Student: A tryptophan on a helix stands out at this site on a bacterial rhodanese domain-containing protein. The target sequence is: MLVDALAPMIYAHSHLPGAINMPPSTVDTIRCARRMPDLATEIVVYCANPSCDDSVVTGQKLRELGYTNVRHYPGGKDEWKQLGLPLERAGKPFSAR

The starting nanobody is: QVQLVESGGGSVQPGGSLRLSCVVSGYISSTFFKGWFRQVPGKGLEWVSGILRAVGRTYYADSVKGRFTISQDNAKNTVYLQMNSLKPEDTAMYYCAADGFDPELGTLKMYWGKGTQVTVSS

Modelled complex:
Amino acid sequence: MLVDALAPMIYAHSHLPGAINMPPSTVDTIRCARRMPDLATEIVVYCANPSCDDSVVTGQKLRELGYTNVRHYPGGKDEWKQLGLPLERAGKPFSAR
Amino acid sequence: QVQLVESGGGSVQPGGSLRLSCVVSGYISSTFFKGWFRQVPGKGLEWVSGILRAVGRTYYADSVKGRFTISQDNAKNTVYLQMNSLKPEDTAMYYCAADGFDPELGTLKMYWGKGTQVTVSS
Repeated sequence: MLVDALAPMIYAHSHLPGAINMPPSTVDTIRCARRMPDLATEIVVYCANPSCDDSVVTGQKLRELGYTNVRHYPGGKDEWKQLGLPLERAGKPFSAR
Repeated sequence: QVQLVESGGGSVQPGGSLRLSCVVSGYISSTFFKGWFRQVPGKGLEWVSGILRAVGRTYYADSVKGRFTISQDNAKNTVYLQMNSLKPEDTAMYYCAADGFDPELGTLKMYWGKGTQVTVSS
């Protein structure tokens, strides 16, 4: 599971393919159980770049809820875009230009 | 530690085919990305194709769609790029890339191979 920790409007504009949105303020037992009912599910959390703390906080909150397989991708959306990798908007391919 | 080793490059005439291989070794993390990039002389790095594990999908740059096919054999820890209908514009150094665990940082980062040369010319 890819988890985008950015603000909802930023996520809605574009995100990594298949990512779900979980800013730190939205991480709670009910929302996580609905989307990720298996605590052993593989989770990769990202935000914009290494200076963005939201992915660290989201990841910490997920671990506190009992998720055992949470990893952090600190290069984030900025590195992804720099490499020219595909993005998504509303389930469709998105290009920044 | 993660290592990526490319092979299968070479010289071929226009319209020809090559199959690139990338052997991935070290920590077998549950990676979210494996893919191929290339660098054309006089230009920057260009993404070619990738496998995104989170969605179980393969992706292609528009310039290679319909001609190139990415695949993997997880039993051999190998990623392939089948390149058909090659054009002179495909001449480049081809790099394999994958995310892997960085034990110093405790996070995922992108790891790169050293590249394999593909030359398409008459």

How do they meet?

Tutor: That tryptophan, target W80, lies against binder F32, F33 and L52, with numbering sequential along each chain rather than by an antibody scheme. All structures and binding effects here are model predictions, and experiments might disagree. Each step is compared with the reference, the best design so far.

Student: What do F33V in CDR1 and V55A in CDR2 do?

Tutor: Together they are predicted to weaken binding greatly. Binder F33 rests on target W80 and L85, while V55 only grazes P17 and G18. The variant has no reliable pose. Losing the ring is the likelier cause, though the pair cannot prove it.

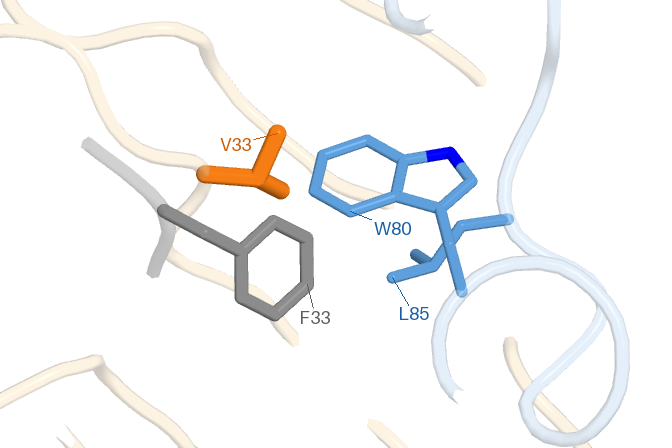
F33V beside target W80 and L85, with the old side chain gray, the new one orange and target residues blue. Here and below, any dashes link polar atoms that lie close in one sampled model; the description keeps to bonds found in a majority of the models.

Student: And T107V with L108V, in CDR3?

Tutor: This pair ranks better and becomes the reference. V107 keeps target P74 but leaves H72. V108 retains V44, R71 and the backbone hydrogen bond to H72, and adds side-chain contact with H72 and Y73. Binder S29 and F101 also reach R71. Valine favors extended backbones, which may suit pairing with this strand, but neither substitution earns separate credit.

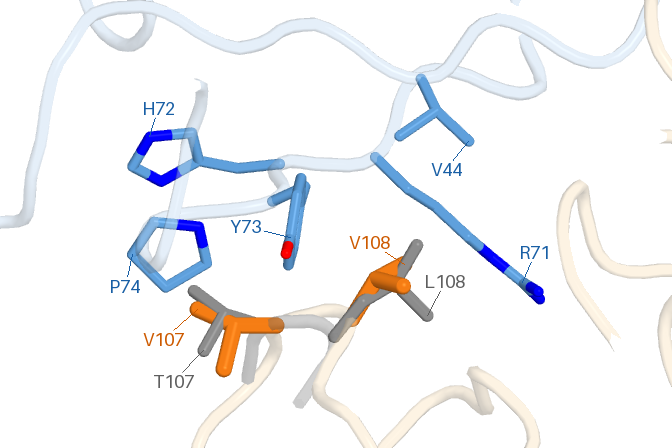
L108V and T107V with target V44, R71, H72, Y73 and P74.

Student: What about Y59L in CDR2 with F101Y in CDR3?

Tutor: Expect a weaker binder. Position 59 still touches target P86, and 101 still touches R71. Binder R53 loses its salt bridge to E42, while T31 gains E42 and F32 gains L16. These shifts offer no clear cause.

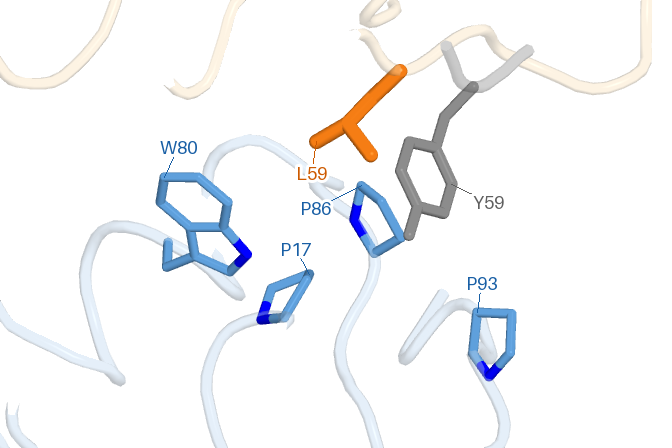
Y59L with target P17, W80, P86 and P93.

Student: Y27W and F32V, both in CDR1?

Tutor: They rank worse. Either ring at 27 merely brushes target R71. Binder F32 spans L2, V44, Y73 and W80, whereas valine reaches only V44 and W80. It probably underfills this hydrophobic pocket, even though binder L52 picks up P86.

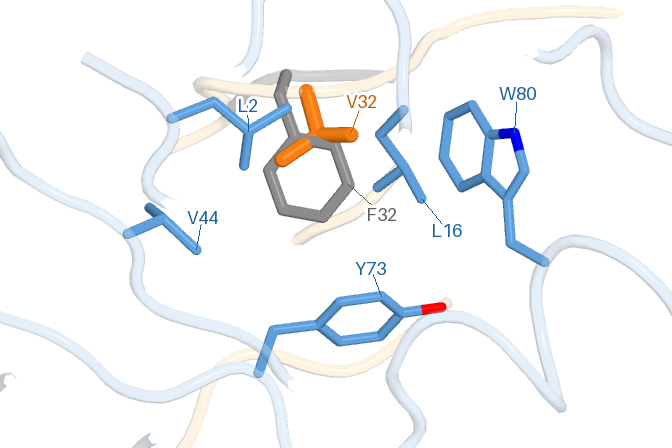
F32V with target L2, L16, V44, Y73 and W80.

Student: Suppose we take F32Y and F33M.

Tutor: Predicted binding weakens sharply, and no dependable pose emerges. Tyrosine could push a hydroxyl into the pocket, and methionine removes a flat face from target W80 and L85. Either might be responsible.

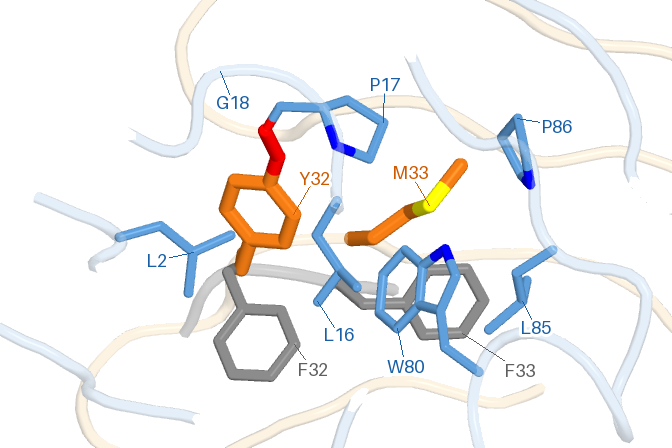
F32Y and F33M with target L2, L16, P17, G18, W80, L85 and P86.

Student: And F101Y alone?

Tutor: It ranks about the same, so the reference stays. Both rings lie against target R71, and the hydroxyl seems to add nothing. That points toward Y59L, or the combination, in the earlier paired step.

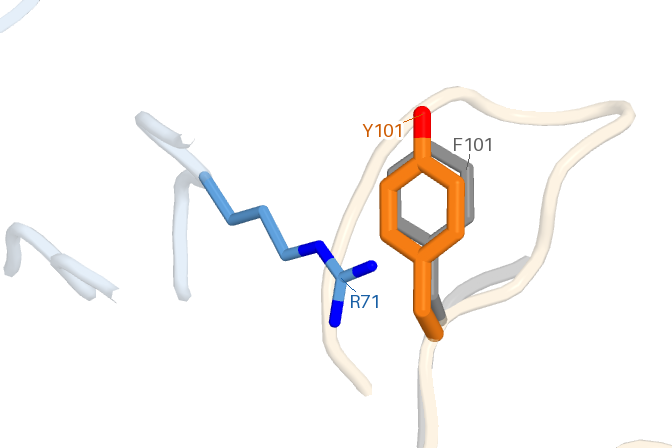
F101Y beside target R71.

Student: How about F32M with V55S?

Tutor: A much weaker binder is expected. Methionine only skims target L2 and V44, losing Y73 and W80, and serine lets go of P17. Binder S29, L52 and R53 also lose contacts, despite new hydrogen bonds from S30 to E42 and Y59 to E88. Polar gains apparently cannot replace the hydrophobic fit.

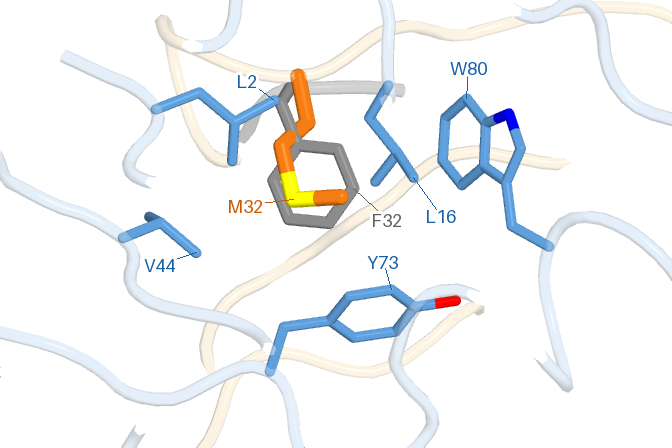
F32M with target L2, L16, V44, Y73 and W80.

Student: F32E with V108S?

Tutor: That ranks far worse, and the complex cannot be placed reliably. Glutamate would bring charge into the pocket, while serine would remove nonpolar surface from target V44, H72 and Y73. Their effects cannot be separated.

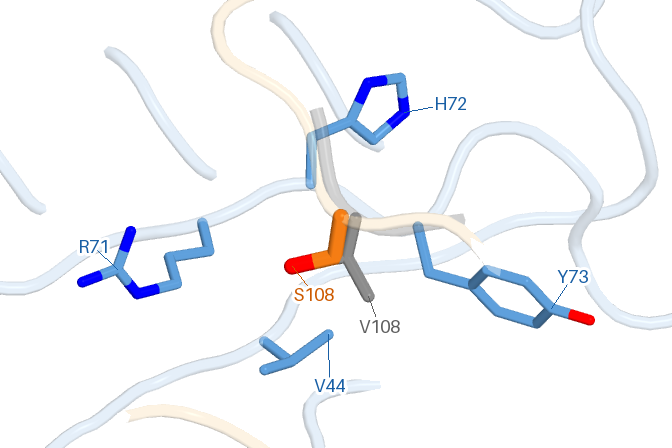
V108S with target V44, R71, H72 and Y73.

Student: What does S29L do in CDR1?

Tutor: Predicted binding is essentially unchanged. Serine's hydrogen bond to target R71 gives way to faint contact with E42 and R71, so that bond looks dispensable.

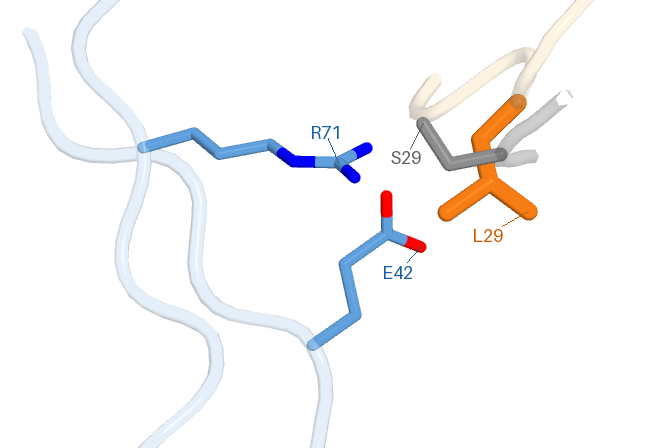
S29L with target E42 and R71.

Student: And R57S with Y59A, in CDR2?

Tutor: The pair ranks level with the reference. R57's marginal contact with target E88 disappears, and alanine hardly reaches P86. Tyrosine at 59 therefore seems optional here, and simple loss of its ring would not explain the leucine result.

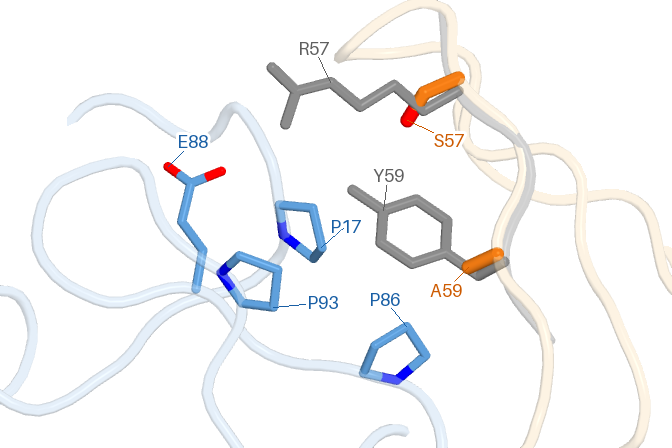
Y59A and R57S with target P17, P86, E88 and P93.

Student: L52R and Y59D, in the same loop?

Tutor: These are predicted to weaken binding severely. R52 keeps target P17 but loses W80, while D59 stays against P86. Binder A54 slips from L2, and V108's side chain from H72. Charges probably suit this nonpolar surface poorly, though either could dominate.

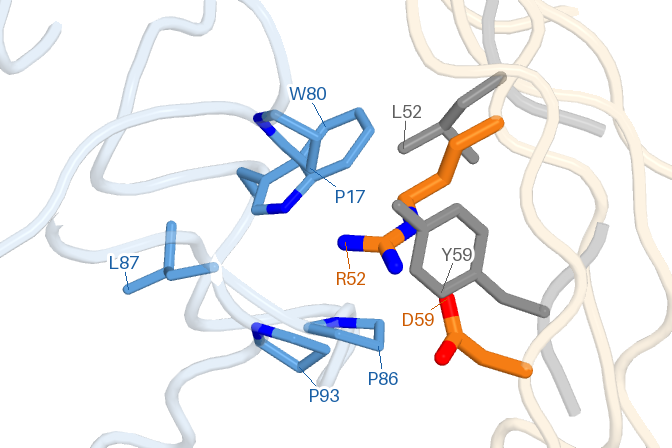
L52R and Y59D with target P17, W80, P86, L87 and P93.

Student: What about F32R by itself?

Tutor: It ranks far worse, with no trustworthy pose. This step isolates position 32: replacing the ring among target L2, V44, Y73 and W80 with arginine is enough, plausibly because burying charge is costly.

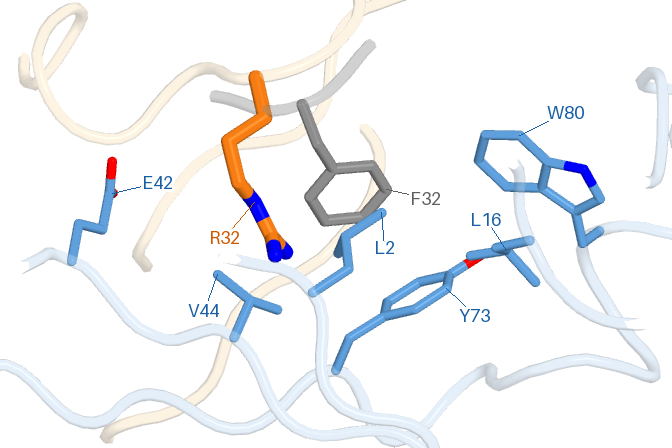
F32R, laid onto the reference pose, with target L2, L16, E42, V44, Y73 and W80.

Student: And F33I?

Tutor: The prediction is weaker binding. Isoleucine still meets target W80 and L85, but binder V55 leaves P17, V108's side chain leaves H72, and S29 switches from R71 to E42. A branched side chain may seat the loops differently from a flat ring.

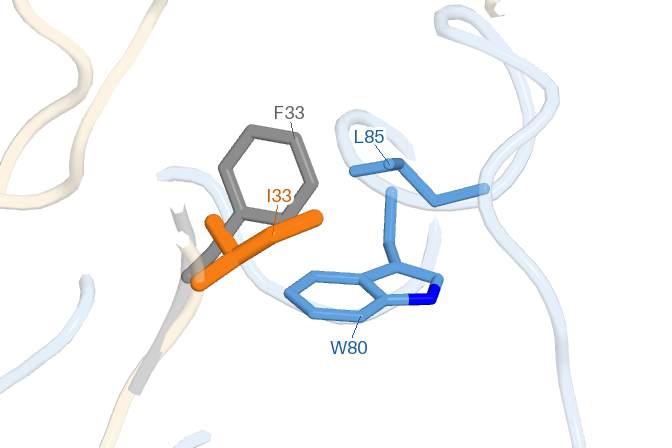
F33I beside target W80 and L85.

Student: R53Y, in CDR2?

Tutor: Its ranking hardly moves. The salt bridge to target E42 goes, tyrosine finds no lasting partner, and V108 loses side-chain contact with H72. The bridge seems to contribute little, as is common where water competes.

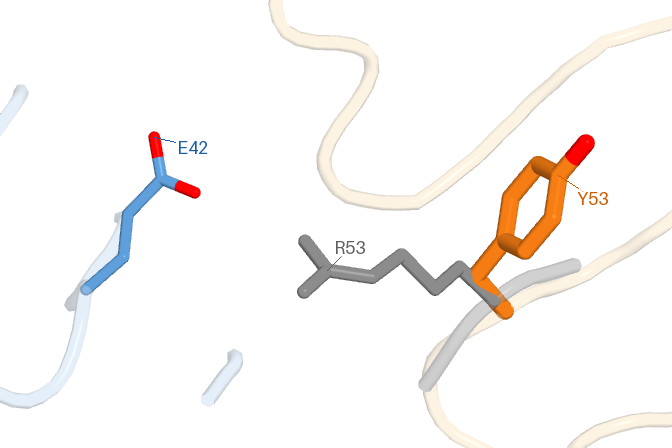
R53Y beside target E42.

Student: Then F32D with R53L?

Tutor: This is expected to be a far weaker binder, and its pose is unresolved. Since R53's bridge to target E42 appears expendable, aspartate in the hydrophobic pocket is the stronger suspect.

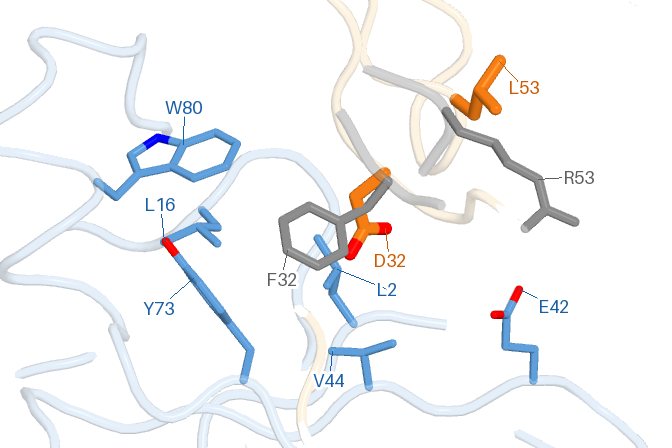
F32D and R53L, laid onto the reference pose, with target L2, L16, E42, V44, Y73 and W80.

Student: What happens with L52F?

Tutor: It is predicted to strengthen binding and becomes the reference. Phenylalanine keeps target P17 and W80 and extends to L85 and P86, while binder A54 and V55 gain G18. The broader ring likely covers nonpolar surface that leucine leaves open.

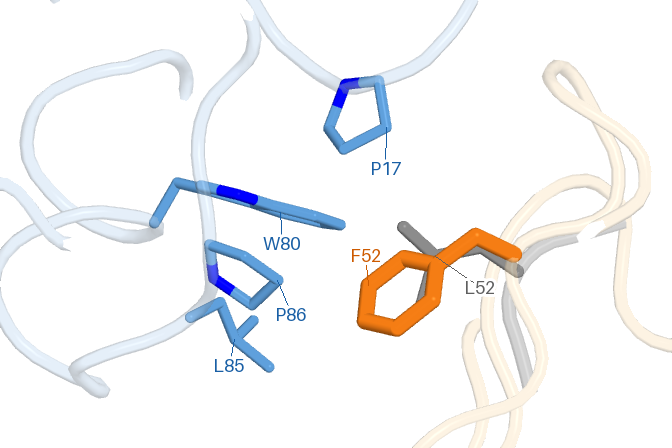
L52F with target P17, W80, L85 and P86.

Student: And F32L with Y59S?

Tutor: They rank worse. Leucine holds target L2, Y73 and W80 but misses V44. Serine loses P17 and P93 and scarcely touches P86. Binder V55 leaves G18, while S29 gains a backbone hydrogen bond to R71 and R57 a salt bridge to E88. Reduced packing at either position could explain it.

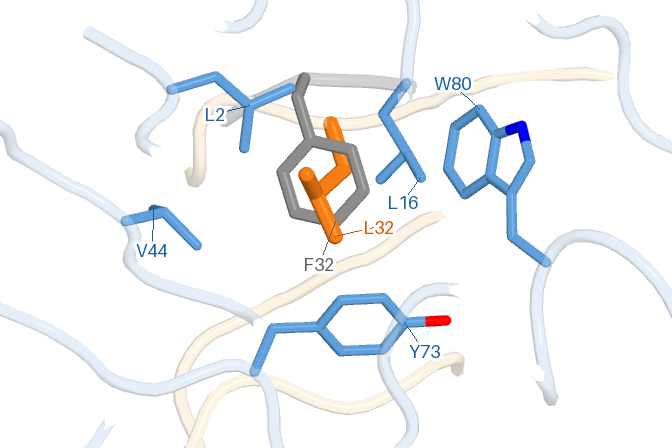
F32L with target L2, L16, V44, Y73 and W80.

Student: Which design comes out best?

Tutor: The one carrying T107V, L108V and L52F, which ranks far better than the start and has a confidently predicted interface. Its sequence is: QVQLVESGGGSVQPGGSLRLSCVVSGYISSTFFKGWFRQVPGKGLEWVSGIFRAVGRTYYADSVKGRFTISQDNAKNTVYLQMNSLKPEDTAMYYCAADGFDPELGVVKMYWGKGTQVTVSS

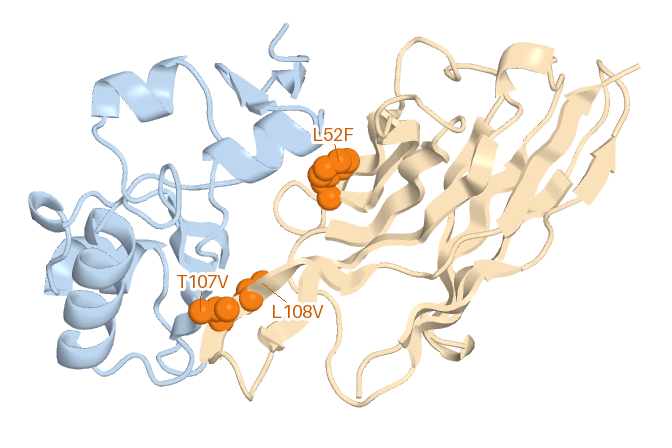
The final complex, target pale blue and binder pale orange, with side chains that differ from the start as orange spheres.

Student: So what does this target want?

Tutor: The predictions favor hydrophobic packing around target W80. Keep binder F32 among L2, V44, Y73 and W80, F33 against W80 and L85, and F52 across P17, W80, L85 and P86. In CDR3 they favor V107 and V108 together, with the backbone hydrogen bond to H72. Framework F37, W47 and W112 cover target L83, L85 and P86, though they go untested.

Binder positions 29, 53 and 101 tolerate the substitutions tried singly, and the polar contacts at 29 and 53 appear to matter little. Position 59 gives mixed results, so tyrosine is the cautious choice. The predictions argue against shrinking the rings at 32 and 33, and against placing charge at 32 or, less certainly, at 52 and 59.